Fitting a minibinder to a putative pre-16S rRNA nuclease

This site asks a binder to cover exposed hydrophobic side chains while accommodating two kinds of charge: a loop rich in lysine and arginine, and acidic residues scattered nearby. The target is a putative pre-16S rRNA nuclease from Candidatus Paceibacterota, and the binder is a helical protein of 72 residues. All structures and binding effects here are computed, not measured.

Target sequence: MNKLSTLGIDYGVKRIGVAVSYHSLAEPLKIIPHGNAVFADLQRIIDEHSVGYLVFGISDGEMAEKTRIFAEKLKLITGLPIAFIDEAYSSKQVHAKMKIKRGPRRSQQKPIDHFVAAELLQEWLDSKLLQEERYA

Starting binder: PSEESEEFVEEYRDYLENGPLDEEELRDLMFEVMFFMEEMDDEGKVTPELEEELDEIRLEAFKKALELRAAQ

Backbone model:
Amino acid sequence: MNKLSTLGIDYGVKRIGVAVSYHSLAEPLKIIPHGNAVFADLQRIIDEHSVGYLVFGISDGEMAEKTRIFAEKLKLITGLPIAFIDEAYSSKQVHAKMKIKRGPRRSQQKPIDHFVAAELLQEWLDSKLLQEERYA
Amino acid sequence: PSEESEEFVEEYRDYLENGPLDEEELRDLMFEVMFFMEEMDDEGKVTPELEEELDEIRLEAFKKALELRAAQ
């Protein structure tokens, strides 16, 4: 009961990448469609994983505005606190890593939004740990 | 089980066993294994046996990564 998980969210217009962490290591979870059922899908994930905190990757421009609007609506629906972390570089790094290791499989163009979500969540978790070490 | 999937499982086990791997390498392995299983699932090629083998590798890599964090 005292251990609540954190959910990492890679917002997109067509797809939402989702990752989760119970302690210090983020795991990719799934990609869900950004359609009529998106909030119901997210609530189900939140319930299944006992989520207590939401972390959104955020960039700039119009996409950042859409992300903030979506995050505020999710906060209102769930009552959960939200944080944002700058993801401008994370998606490119994840794509590069997956492309290099897979090589020929690149031709399938499979989405990796949940891997991006895991990376941004990990960066957020790592920043929290470093801050705690400074005050310890 | 296909010959291709068995070859990938052997390759992933060798990579994990020939360590020691650092945390980044272990996380990269977890991503590769998960991505491979998702590709096989899209093609309808996941058997219960393949899923079990890939989950075992993924969970071992995850466990090792957690152990490295705890040792810091």

Initially, the binder's second helix lays Phe31, Met34 and Phe35 around target Phe115 and points acidic side chains at the basic loop. Its third helix covers target Leu25. Each design is compared with the baseline, the best so far, beginning with this one.

Given Glu24→Asp + Glu39→His + Asp42→Glu, predicted binding drops sharply. These second-helix acids had formed salt bridges with target Lys97, with Arg102 and Arg105, and with Lys110, respectively. Altered reach or lost charge could matter, but no reliable pose emerges to tell us which.

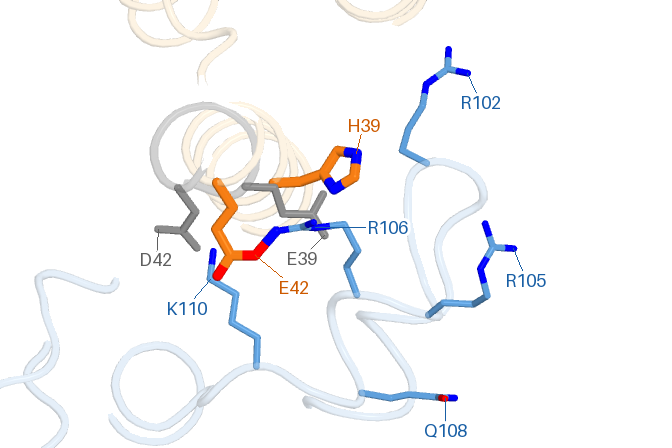
Glu39→His and Asp42→Glu near target Arg102, Arg105 and Lys110, with old side chains gray, new ones orange and target residues blue. Only one of the repeated predictions is pictured each time, with dashes for its possible hydrogen bonds; a bond that most other predictions lack is treated as absent in the text.

In this binder, Phe35→His + Arg69→Glu greatly reduces predicted binding, leaving the pose uncertain. Phe35 had nestled among target Met98, Lys110, Ile112 and Phe115, while Arg69 paired with target Asp126. A more polar ring in a greasy patch and an acid facing an acid are both plausible liabilities.

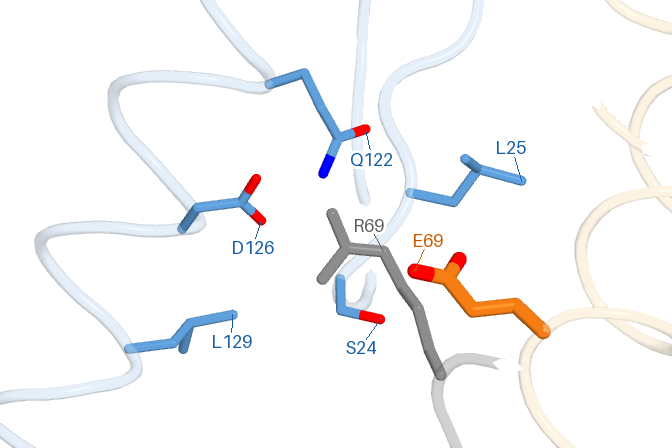
Arg69→Glu near target Ser24, Leu25 and Asp126.

Think of Met30→Arg + Glu39→Asp as a predicted upgrade. Met30 had no persistent contact, whereas arginine reaches target Glu27 in a salt bridge. The shorter acid at 39 trades target Arg102 and Arg105 for Arg106, and the binder's first helix gains contacts with the basic loop. The new charge pair is an attractive explanation, though its effect is not isolated. This becomes the baseline.

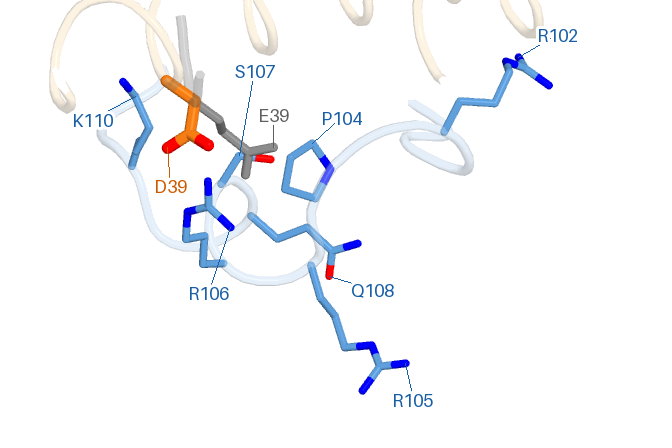
Glu39→Asp beside target Arg102, Arg105, Arg106 and Ser107.

Under Met34→Val + Met40→Arg + Phe62→Ile, the modelled interaction is essentially unaffected. Valine keeps target Pro28 and Phe115 but loses Leu29 and His114. Isoleucine, in the third helix, keeps only target Glu27, and position 40 gives up a marginal contact. New first-helix salt bridges may offset the lost packing. The baseline stays.

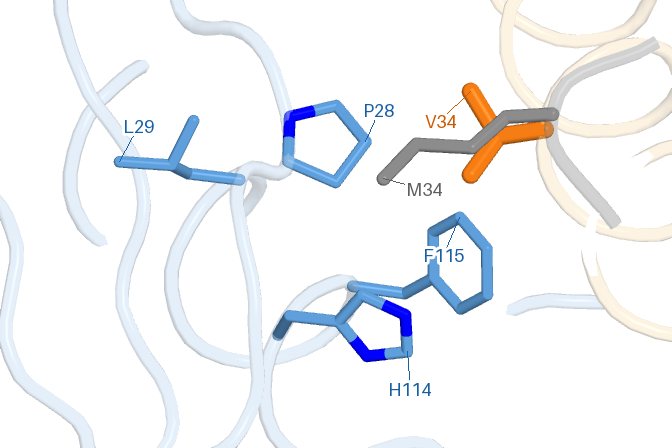
Met34→Val beside target Pro28, Leu29, His114 and Phe115.

Predicted binding falls steeply with Tyr12→Met + Met34→Glu + Lys45→Gln. Position 12 lets go of target Arg102, and Glu34 retains only Phe115, putting a carboxylate against a hydrophobic surface. Removing Lys45 from beside target Arg106 should ease repulsion, but any benefit is outweighed.

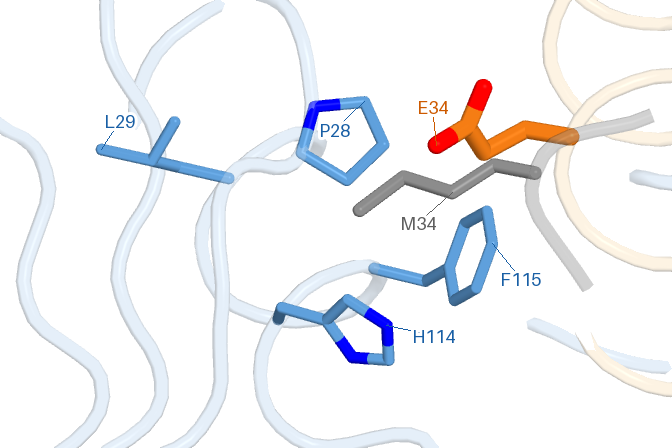
Met34→Glu beside target Pro28, Leu29, His114 and Phe115.

Making Met34→Val + Asp41→Glu does not appreciably alter predicted binding. Valine touches only target Phe115, and neither acid at 41 engages the target. A smaller hydrophobic residue seems an adequate substitute for methionine here, but the baseline is kept.

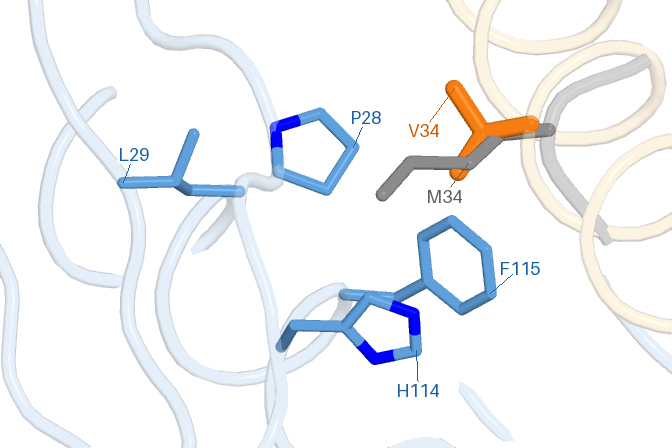
Met34→Val with target Pro28, Leu29, His114 and Phe115.

Tyr12→Glu + Glu38→Thr amounts to a large predicted downgrade, with no trustworthy pose. Tyr12 had rested on target Arg102, and Glu38 had hydrogen-bonded to His114 and, through a backbone contact, Lys110. Threonine is probably too short for the histidine and is a poorer helix former, though losing the tyrosine may also count.

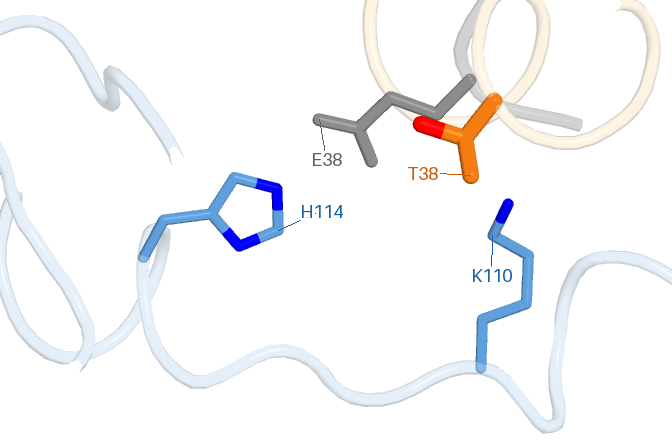
Glu38→Thr near target Lys110 and His114, with the variant laid onto the earlier pose.

With Arg27→Trp + Glu32→Asp, the interaction is predicted to be strongly disfavoured. Both original residues, on the second helix, made salt bridges: Arg27 with target Glu119 and Glu32 with target Arg102. Tryptophan lacks the charge and aspartate may lack the reach, but the new complex is too uncertain to check.

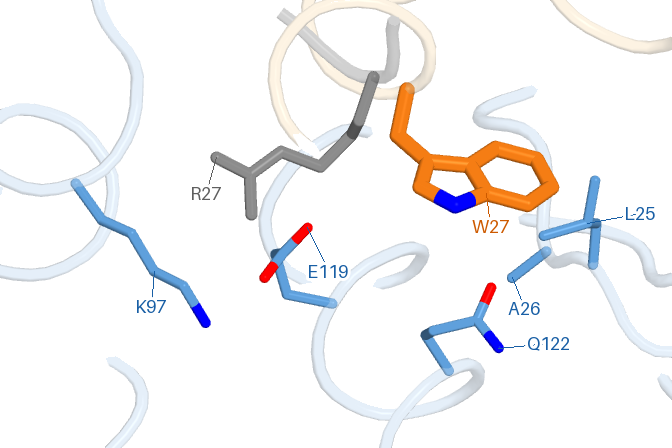
Arg27→Trp near target Lys97, Glu119 and Gln122, with the variant laid onto the earlier pose.

Computed binding, given Glu24→Tyr + Asp42→Asn, drops. Glu24 only grazed target Lys97, and tyrosine finds no lasting partner. Neutral Asn42 reduces the salt bridge with target Lys110 to a glancing contact, which looks the likelier cost.

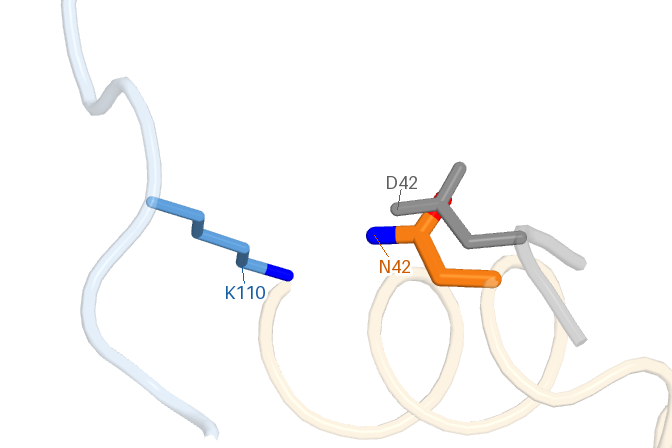
Asp42→Asn beside target Lys110.

Introducing Phe31→Asn + Met34→Val reduces predicted binding. Phe31 had spanned target Pro28, Met98, Phe115 and Ala118, whereas asparagine touches only Phe115, as does the valine. Since Val34 was tolerated on this baseline, losing the aromatic ring is probably responsible.

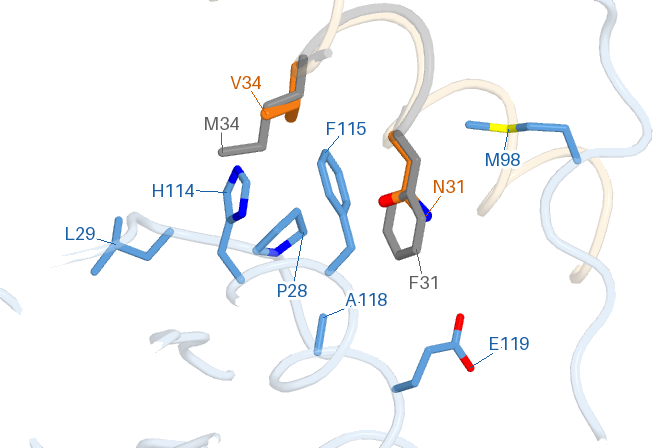
Phe31→Asn and Met34→Val near target Pro28, Met98, Phe115 and Ala118.

Count Met34→Ile + Asp39→Glu as an upgrade in predicted binding. Isoleucine keeps target Pro28 and Phe115, exchanging Leu29 and His114 for Glu27, and neighbouring Phe35 picks up target Ile112. Glu39 swaps the Arg106 salt bridge for a hydrogen bond to the backbone of target Ser107. The branched side chain may seat the helix better, although the credit cannot be divided. Both changes enter the baseline.

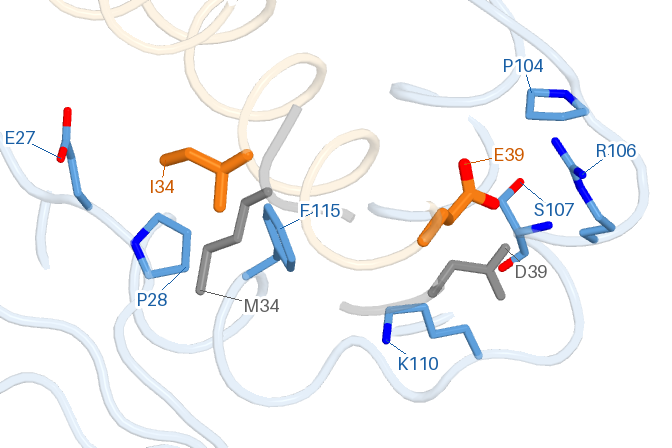
Met34→Ile and Asp39→Glu near target Pro28, Arg106, Ser107 and Phe115.

Under Arg27→Glu + Glu38→Tyr + Arg69→Asn, the modelled interaction is heavily disfavoured and the binder adopts a different pose. Position 27 now presents like charge to target Glu119, and position 69 loses target Leu25 and Asp126. Tyr38 leaves target His114 for the strand from Leu25 to Pro28, but its new packing evidently does not compensate.

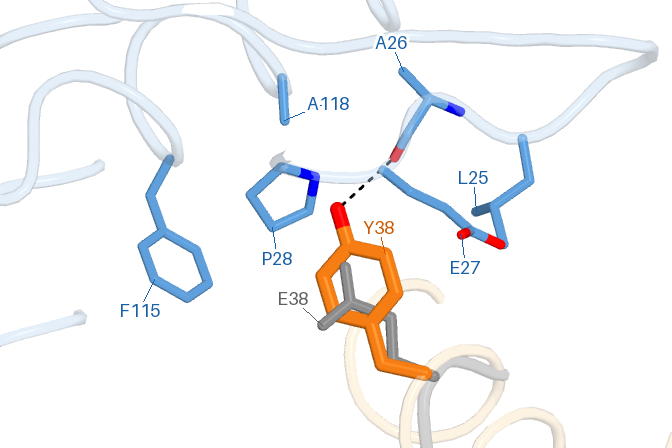
Glu38→Tyr near target Leu25, Ala26, Glu27 and Pro28, with the old binder laid onto the new pose.

Predicted binding declines with Ile34→Val + Glu39→Asp. Valine holds target Pro28 and Phe115 but not Glu27, and Phe35 slips off target Ile112. Asp39 exchanges the hydrogen bond to target Ser107 for a salt bridge with Lys110. Because that acid still finds a partner, I suspect the thinner packing at 34.

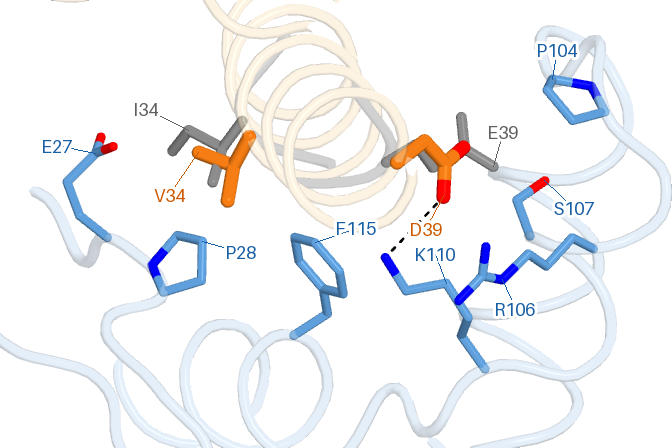
Ile34→Val and Glu39→Asp near target Glu27, Pro28, Ser107, Lys110 and Phe115.

In this binder, Ile34→Met + Glu38→Lys severely reduces predicted binding, and no dependable pose remains. Methionine served in earlier baselines, so suspicion falls on lysine, which replaces the acid bonded to target His114 and brings positive charge near the basic loop.

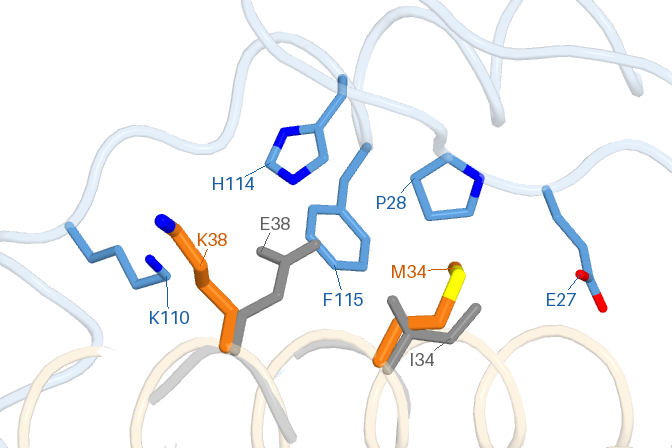
Ile34→Met and Glu38→Lys near target Pro28, Lys110, His114 and Phe115, with the variant laid onto the earlier pose.

Think of Phe35→Ser + Phe62→Trp as a major predicted downgrade. Serine merely brushes target Phe115, abandoning Met98, Lys110 and Ile112. Tryptophan keeps target His23 and Leu25 while losing Tyr22. The vacated hydrophobic patch at 35 seems the larger problem.

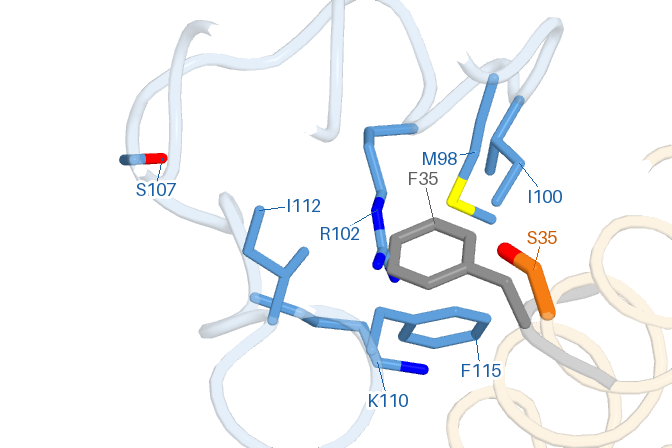
Phe35→Ser among target Met98, Lys110, Ile112 and Phe115.

With Ser2→Asp + Glu39→Asp + Phe62→Ile, the interaction is predicted to be favoured. Position 2 stays out of contact. Asp39 leaves target Ser107 to pair with Arg102 and Lys110, while Ile62 keeps target Tyr22 and Leu25 and trades His23 for Glu27. Binder Glu11 also gains a salt bridge to target Lys101. Better charge pairing may explain this, but Asp39 and Ile62 have each appeared in designs that did not improve, so context matters. All three changes are carried forward.

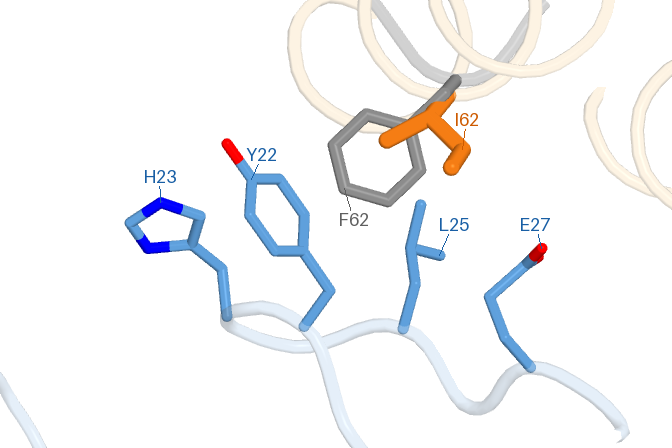
Phe62→Ile against target Tyr22, His23, Leu25 and Glu27.

Given Ile34→Val + Ile57→Val, computed binding drops. Val34 keeps target Phe115 but loses Pro28, and the salt bridges to target Lys101 and Arg102 from binder Glu11 and Asp39 disappear. Position 57 touches the target in neither form, though it could affect the binder's fold. Again, valine seems to fill the space at 34 less well than isoleucine.

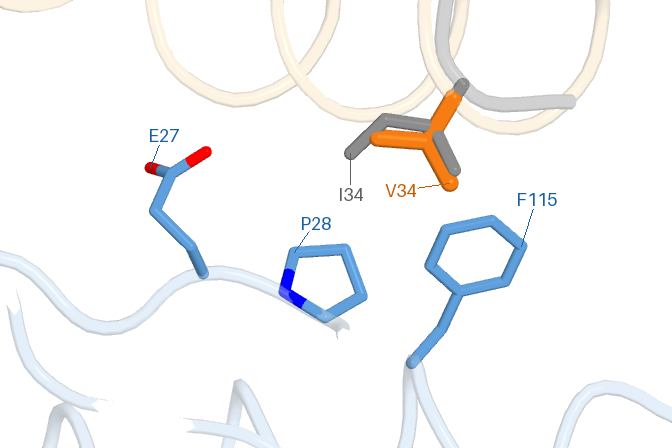
Ile34→Val beside target Glu27, Pro28 and Phe115.

The best design overall therefore carries Ser2→Asp + Met30→Arg + Met34→Ile + Glu39→Asp + Phe62→Ile. It is predicted to bind far better than the starting binder, with a confidently modelled interface.

Final binder: PDEESEEFVEEYRDYLENGPLDEEELRDLRFEVIFFMEDMDDEGKVTPELEEELDEIRLEAIKKALELRAAQ

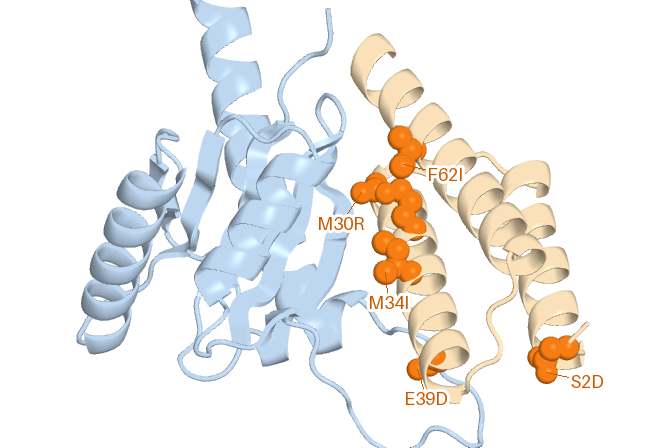
The final complex, with the target pale blue, the binder pale orange and side chains that differ from the start as orange spheres.

The predictions favour a hydrophobic centre on the binder's second helix: phenylalanines at 31 and 35 and isoleucine at 34, gathered around target Phe115 and reaching Pro28, Met98 and Ile112. On the third helix, Ile62 and Leu66 cover target Tyr22 and Leu25, and phenylalanine also serves at 62.

Around that centre, they favour complementary polar groups. Binder Glu38 hydrogen-bonds to target His114, and acids at 39 and 42 face the basic loop, with the preferred length at 39 depending on context. Arginines at 27, 30 and 69 meet target Glu119, Glu27 and Asp126, respectively.

Since changes always came in groups, these individual preferences are inferences. The predictions argue against polar replacements at 31, 34 or 35, trimming Ile34 to valine, replacing Glu38, and neutralising or reversing the charges that pair with the target along the rim.